# Mutating a minibinder against a dioxygenase-like protein

The binder covers a patch of strands and bordering loops on a dioxygenase-like protein from Algoriphagus aquaeductus. The patch combines nonpolar side chains with polar groups and an acidic loop.

Target sequence, possibly one domain of the protein: MDKREFLKKTLAGFGTIVSLPVLGGDAKISSNAGIPECDVSPKETRGPFPIKSPSDLMRANIVGDRQGIALLINLKIQSQSKSCQPLSGVDVDVWHCDAQGNYSQYGGNGLQQSDYRNTSFLRGRQRTNSKGEVSFISIFPGWYPGRAPHLHLDILQEGEIILSTQIAFPKKCTLEVYASRGYKGEEDTSNERDGIFRNSLEGNMADSVSGNLEDGYTLFKLIITG

Starting binder, a helical protein of 90 residues: MAEISKELRKKAMQIIRDTIESADHENESWVEIQEKVRRRAREELGEDIENNPQLAKSIRMAAVDVLQKYLDKGELSDPLMDELEEEYFS

Backbone model:
Amino acid sequence: MDKREFLKKTLAGFGTIVSLPVLGGDAKISSNAGIPECDVSPKETRGPFPIKSPSDLMRANIVGDRQGIALLINLKIQSQSKSCQPLSGVDVDVWHCDAQGNYSQYGGNGLQQSDYRNTSFLRGRQRTNSKGEVSFISIFPGWYPGRAPHLHLDILQEGEIILSTQIAFPKKCTLEVYASRGYKGEEDTSNERDGIFRNSLEGNMADSVSGNLEDGYTLFKLIITG
Amino acid sequence: MAEISKELRKKAMQIIRDTIESADHENESWVEIQEKVRRRAREELGEDIENNPQLAKSIRMAAVDVLQKYLDKGELSDPLMDELEEEYFS
């Protein structure tokens, strides 16, 4: 019996799942039987295209000129060392590739041949409110060969990075999006085969991604810092 | 690509504003308020959204930014709402 499988099924699709309302058997009564502990989110590499000059990118809307399926990114930041209380007043940086797998701020070389060095699309910083919440308006990311679809995050407190992590997407939503116009088909690397995610996927997986192609998607993820 | 009429943009922005200003910000989360906007937009503009899916996308994006501005400032002014309407519905 795989308790992670039940937890995934009960968390999908509600968009307000700050508390765990629906059960997998007795998971709701037994808070540990399907309810995540206050575990620190996985530390992950910032990758080859880390955000540059994020203080210049204080904005909720990070789309720029990129075309794609709408994605609202809703994050809540909590601190394990503070008994998983919300972490207000911290900076959250988000960045990801466009529908074709290209990053802004980079390019024109062997790492990324498309040259987007003088752009800043799909990168931004926001500060968490008193409930530890922050949101970004974006598009659904494409994918880069060798990686599953993902978002990058940095959490900063008083100018210092206190967590760098990545968010993975459920296969159901990537299958829908990547079949649509403007995207380049199914990713070549699954979440389970991705070298970054394969041993931490439960912690990287978005808590929910809801919506459809017409309305766009809304992602929610609880991020736990140390 | 169908354009969203000026009248429809105004109605959409009013739904967003009314929902956010009337929300119980002490007891409702940011995500719950966003979902409430989406639900009310479907109730009041369902046929328009069915005819132009861009309308739903614009409403969802605008709601996030309007909500952030409301939480920052404690109120929504008409000039601010006009600015955000232009950004998300143009």

The target's strands present nonpolar L72 and I137 along with polar N74, E133 and S135, while its loops carry N61, K131 and the acidic pair E214 and D215. Every structure and outcome here is computed, and none has been measured. Each mutant is compared with the parent sequence, meaning the best design so far, and mutations always refer to the binder.

## 1. Y88W

Problem: Is the Y88W mutant predicted to bind the target worse?

Solution: Yes, worse. Y88, in the binder's fourth helix, rests against target I137. With tryptophan there, the complex cannot be modelled reliably, so no new contacts can be described. The larger ring may not fit. The parent sequence stays.

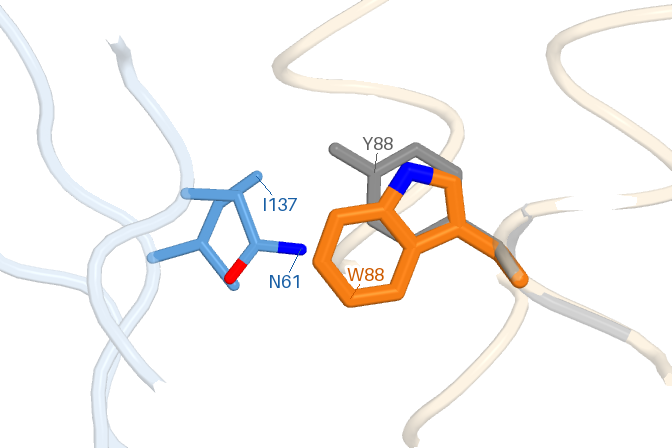
Y88W laid onto the parent's pose near target N61 and I137, with the old side chain gray, the new one orange and target residues blue. Each close-up shows one of several predicted models, with close polar atoms joined by dashes; the text goes by what most predictions agree on, which may be fewer bonds.

## 2. S29Y

Problem: Does S29Y strengthen the predicted binding?

Solution: No, modelled binding gets weaker. S29 sits in a binder loop and only grazes target E133. Tyrosine leaves the binder's placement uncertain, perhaps because this loop accommodates a large ring poorly. Serine is kept.

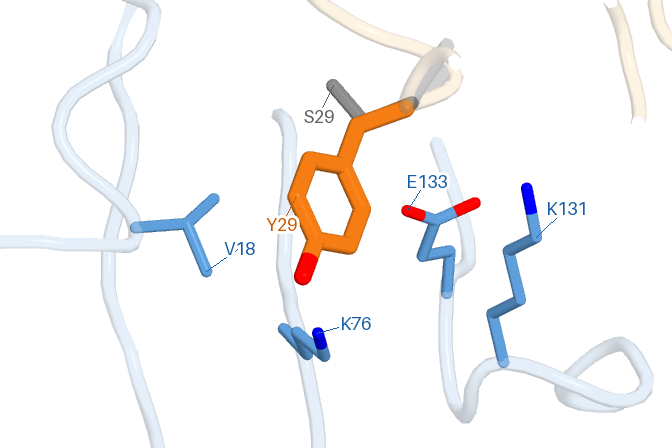
S29Y laid onto the parent's pose near target K76, K131 and E133.

## 3. Y88Q

Problem: Would Y88Q be expected to help or hurt the interaction?

Solution: Hurt, by the prediction. Glutamine replaces the ring lying against target I137 with a flexible polar chain, and again no dependable complex emerges. Excess size cannot explain both substitutions, which suggests that tyrosine's particular shape and chemistry matter. Y88 stays.

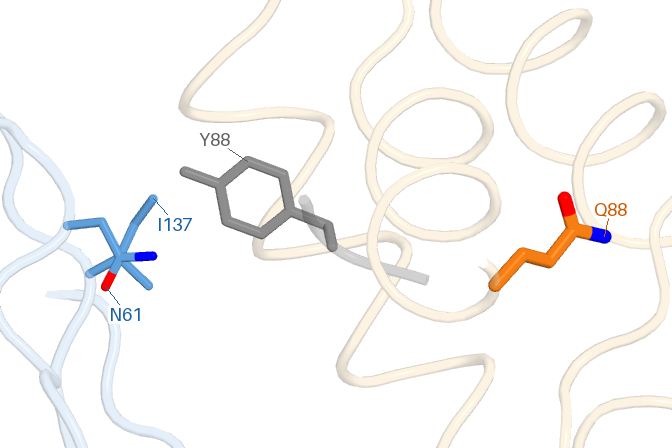
Y88Q laid onto the parent's pose near target N61 and I137.

## 4. A56L

Problem: Following A56L, how does predicted binding compare with the parent sequence?

Solution: The mutant is predicted to bind far better. In the third helix, alanine hardly reaches target D215, whereas leucine lies against it, plausibly filling a gap beside the acidic loop.

The binder also shifts. Its W30 gains a hydrogen bond to target N74 and its Q68 settles against S135, while its P53 and K57 lose contact with E214 and D215, respectively. A56L is carried forward.

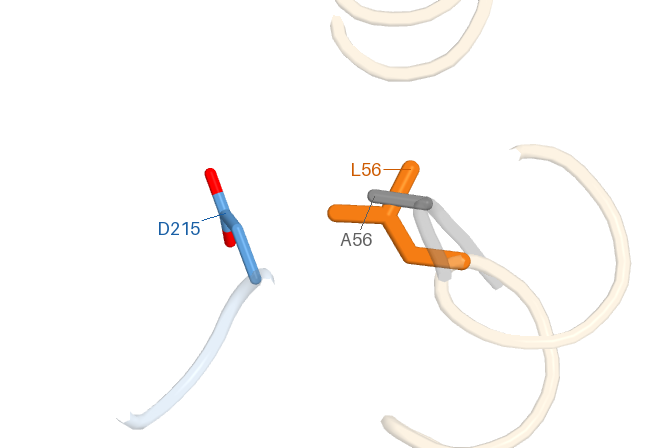
A56L beside target D215.

## 5. N27W

Problem: Is the N27W mutant expected to bind worse?

Solution: No, about equally in the prediction. Loop residue N27 has no lasting contact with the target, and tryptophan reaches target F6. Elsewhere, binder R60 loses its hydrogen bond to the G216 backbone, M61 leaves A70 and D65 leaves I137. These losses may offset the new aromatic contact. The mutation is not kept.

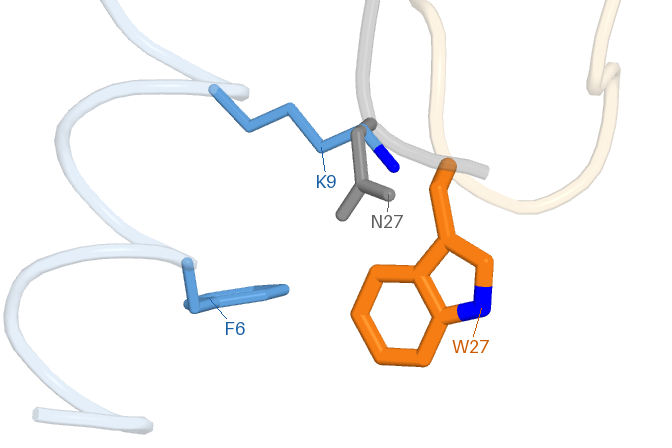
N27W near target F6 and K9.

## 6. Q68V

Problem: Does Q68V strengthen the modelled binding?

Solution: Yes, it is predicted to strengthen binding. Q68, in the third helix, touches target S135 and hydrogen-bonds to its backbone. Valine gives that up and meets target A60, a natural partner for a small nonpolar side chain.

The binder moves again. The backbones of its E28 and W30 gain hydrogen bonds to target K131 and E133, and W30 leaves N74 and L75 for N129. The benefit may come from this reseating as much as from valine's own contact. Q68V joins A56L in the parent sequence.

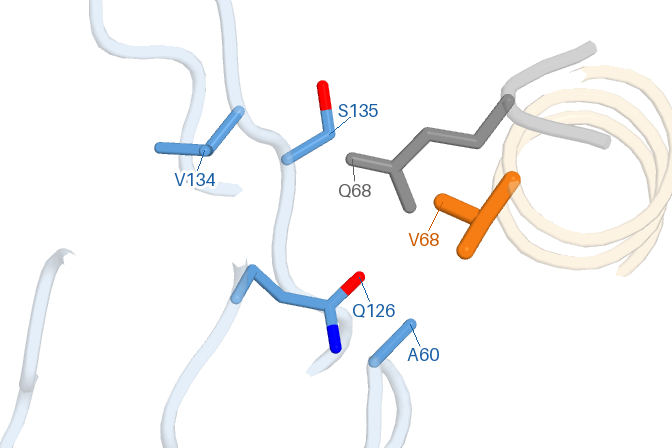
Q68V among target A60, Q126, V134 and S135.

## 7. S29Y

Problem: Would S29Y help or hurt predicted binding in this new parent sequence?

Solution: Hurt, and by a large computed margin. Serine only brushes target K131 and E133. Tyrosine presses against both and against K76, to which it also hydrogen-bonds. However, binder K57 loses D215 and binder D65 loses I137. The added contacts do not explain the decline, though the ring may disturb the wider fit. S29 stays.

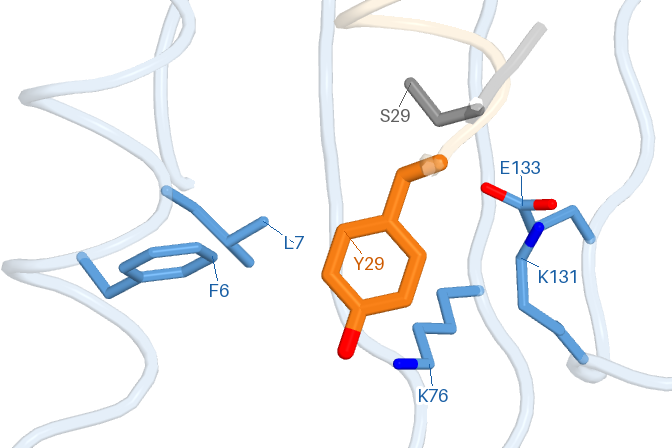
S29Y near target K76, K131 and E133.

## 8. R60I

Problem: Following R60I, how does the binder compare with the parent sequence?

Solution: It is predicted to bind far worse. From the third helix, R60 lies on target L72 and hydrogen-bonds to T218 and the backbones of D215 and G216. Isoleucine, short and nonpolar, cannot make those bonds and scarcely reaches L72.

Binder M61 gains contact with A70, but the backbone bonds from H25 and E28 to target K131 vanish, as does R42's salt bridge to D215. R60 appears to anchor the interface and is retained.

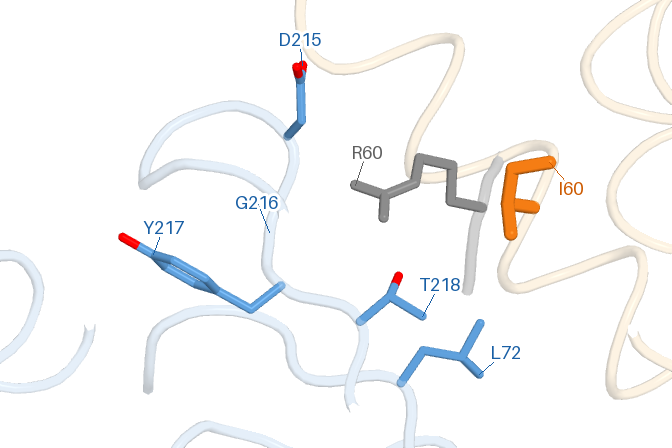
R60I beside target L72, D215, G216 and T218.

## 9. P53G

Problem: Is the P53G mutant predicted to bind worse?

Solution: No, about equally in the model. Proline, in the loop before the third helix, rests on target E214, while glycine just skims E214 and D215. Neither proline's contact nor its rigidity seems essential. The parent sequence is unchanged.

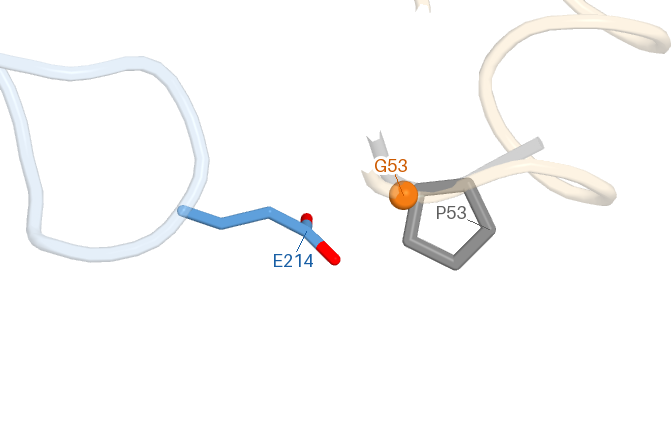
P53G beside target E214.

## 10. K57R

Problem: Does K57R strengthen the computed binding?

Solution: No, predicted binding stays about the same. At this third-helix position, lysine and arginine both lie against target A70 and D215. Both are long and positively charged, and arginine's extra hydrogen-bonding groups find no new partner. K57 stays.

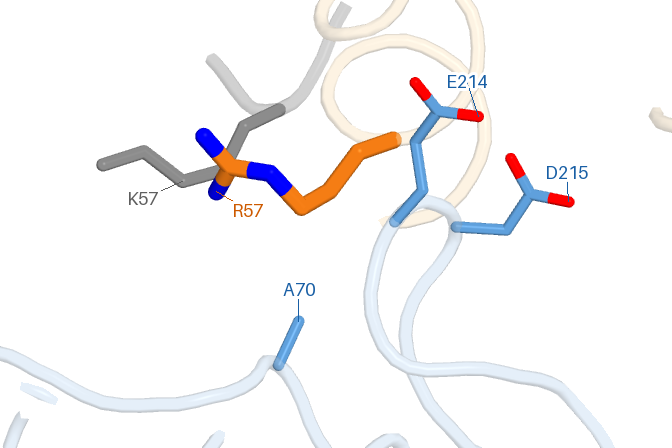
K57R near target A70, E214 and D215.

## 11. R42A

Problem: Would R42A be expected to help or hurt?

Solution: Hurt, with a large predicted loss. R42 reaches from the second helix to form a salt bridge with target D215. Alanine has neither the length nor the charge and makes no persistent contact. Binder R60 also slips off L72, suggesting that the bridge helps position other contacts. R42 is kept.

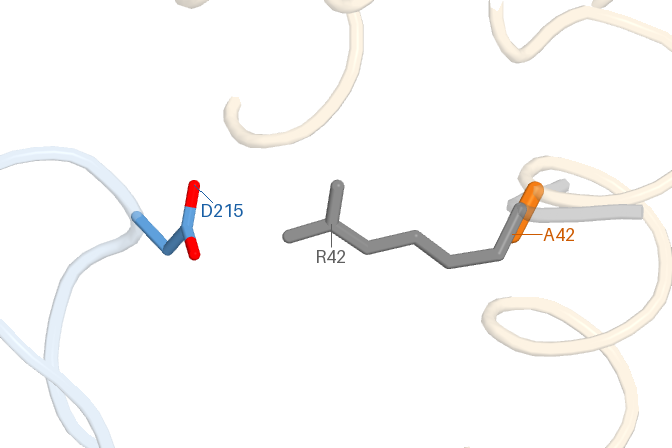
R42A near target D215.

## 12. M61Y

Problem: Following M61Y, how does modelled binding compare with the parent sequence?

Solution: The mutant is predicted to bind comparably. Methionine, in the third helix, touches target I137. Tyrosine keeps that contact, spreads over V63, A70 and L72, and hydrogen-bonds to the S138 backbone.

The binder shifts, however. Its W30 returns to N74 and L75, losing N129 and the backbone bond to E133, and its E28 lets go of K131. Gains and losses seem to cancel, and M61 stays.

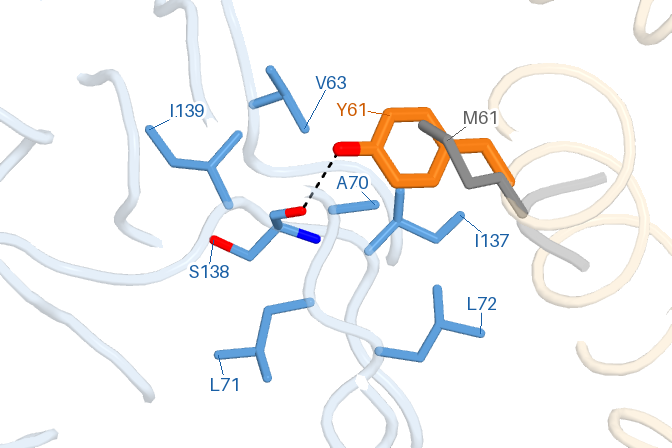
M61Y among target V63, A70, L72, I137 and S138.

## 13. L56A

Problem: Is the L56A mutant expected to bind worse?

Solution: Yes, far worse in the prediction. Restoring alanine leaves only a faint contact with target D215, and neighboring binder K57 loses its contact with that residue. Leucine's bulk therefore seems to matter with V68 present too. L56 stays.

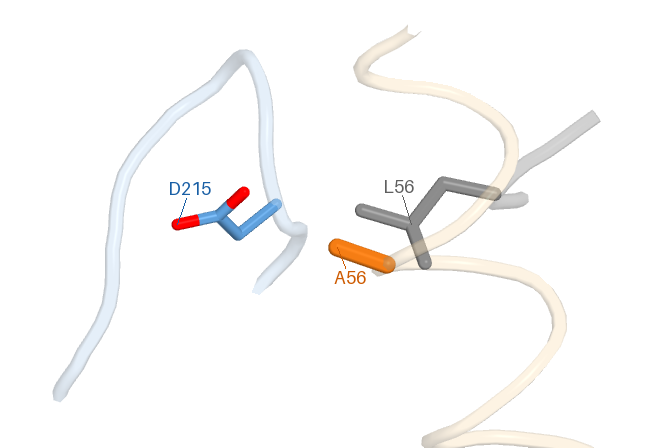
L56A beside target D215.

## 14. E87K

Problem: Does E87K strengthen the predicted binding?

Solution: No, computed binding gets much weaker. In the fourth helix, glutamate and lysine alike make only marginal contact with target N61, and binder W30 loses N129 in the mutant. These contacts do not explain so large a drop. Reversing the charge might disturb the binder's own helices or its longer-range electrostatics. E87 is kept.

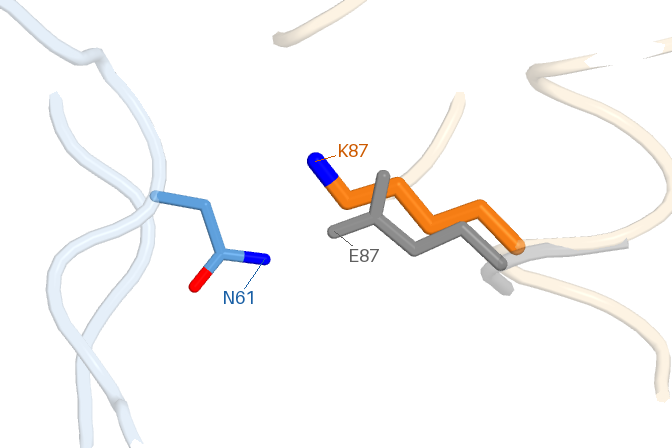
E87K near target N61.

## 15. L56R

Problem: Would L56R help or hurt the modelled interaction?

Solution: Hurt, and the predicted loss is large. Arginine touches target D215, as leucine does, and adds salt bridges to E214 and D215. But binder R42 loses its own bridge to D215, and K57 loses contact there too. The new positive charge probably competes with those already facing this loop. Leucine stays.

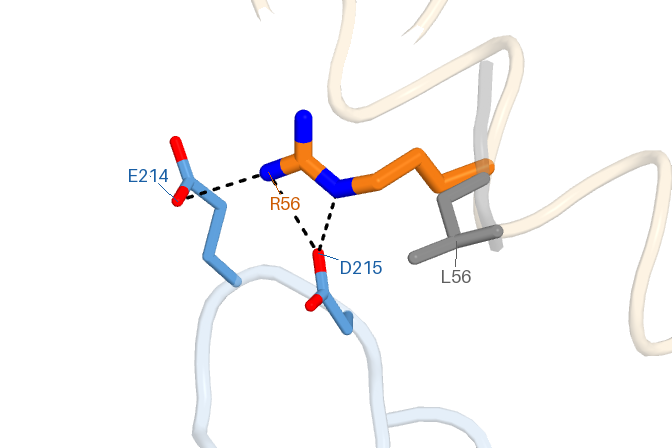
L56R beside target E214 and D215.

## 16. L56V

Problem: Following L56V, how does the binder compare with the parent sequence?

Solution: It is predicted to bind comparably. Valine preserves the contact with target D215, though binder P53 leaves E214. Taken with alanine and arginine, this suggests that position 56 suits a medium-sized nonpolar side chain, despite facing an acid. L56 remains.

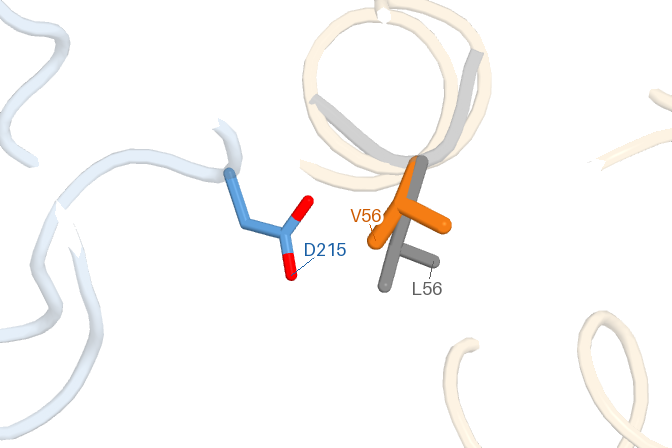
L56V beside target D215.

## 17. Y88L

Problem: Is the Y88L mutant predicted to bind worse?

Solution: Yes, far worse by the prediction. In the current parent sequence, Y88 both rests on target I137 and hydrogen-bonds to N61. Leucine is hydrophobic but lacks the ring and hydroxyl, and the binder can no longer be placed with confidence. Like tryptophan and glutamine, it apparently cannot supply tyrosine's combination of shape and polarity. Y88 stays.

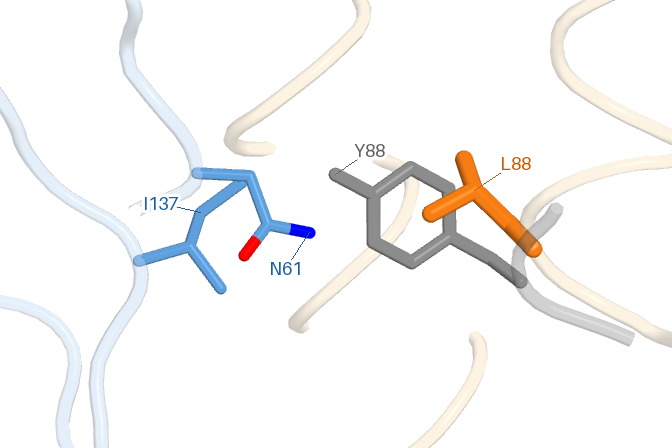
Y88L laid onto the parent's pose near target N61 and I137.

## 18. W30Q

Problem: Does W30Q strengthen the computed binding?

Solution: No, predicted binding stays about the same. W30, in the second helix, covers target N129, E133, V134 and S135, and its backbone hydrogen-bonds to E133. Glutamine keeps that bond and the E133 contact, and adds hydrogen bonds to the E133 backbone and S135. Binder L71 loses N129. On this largely polar stretch, hydrogen bonds seem able to replace the ring's broad contact. The mutation is not adopted.

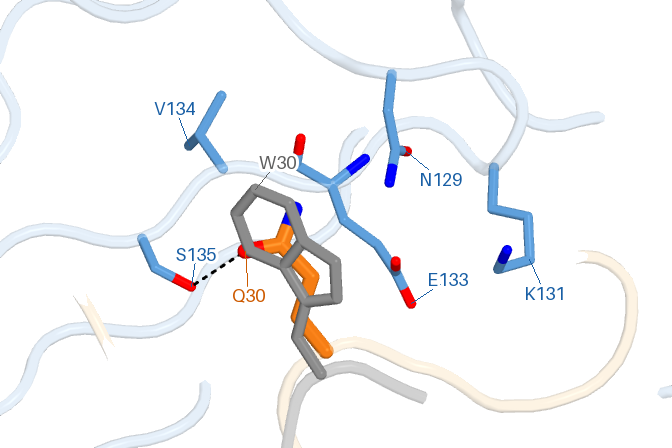
W30Q among target N129, E133, V134 and S135.

## What this target wants from a binder

The best design carries A56L and Q68V. It is predicted to bind far better than the starting design, with a confidently modelled interface.

Final sequence: MAEISKELRKKAMQIIRDTIESADHENESWVEIQEKVRRRAREELGEDIENNPQLLKSIRMAAVDVLVKYLDKGELSDPLMDELEEEYFS

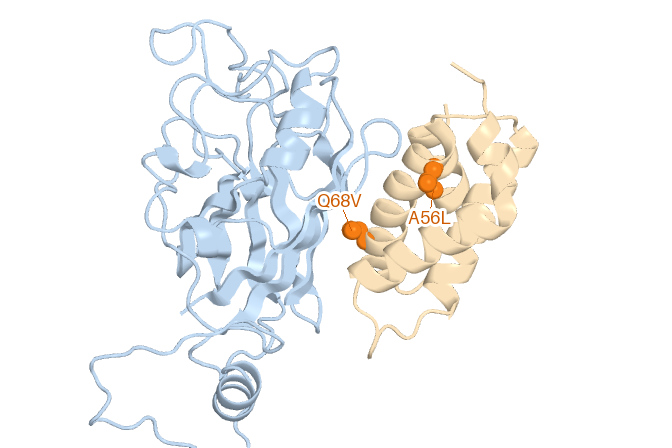
The final complex, with the target pale blue, the binder pale orange and the side chains at mutated positions 56 and 68 as orange spheres.

Around target D215, the predictions favor binder R42 for a salt bridge, R60 for hydrogen bonds to the loop backbone and nearby T218, and leucine or valine at 56 for close nonpolar contact. Toward target A60, they favor valine over glutamine at 68. At 88 they favor tyrosine, which spans target I137 and N61. Binder M61 and V64 also cover I137, and the backbones of binder H25, E28 and W30 hold target K131 and E133.

There is latitude elsewhere: tryptophan at 27, glutamine at 30, glycine at 53, arginine at 57 and tyrosine at 61 each leave predicted binding about the same.

The predictions argue against trading R42 or R60 for the shorter nonpolar residues tried, and against tyrosine at 29, alanine or arginine at 56, lysine at 87, and tryptophan, glutamine or leucine at 88. They favor additions that fit alongside the existing anchors, since even a new salt bridge can accompany weaker predicted binding when it displaces an established one.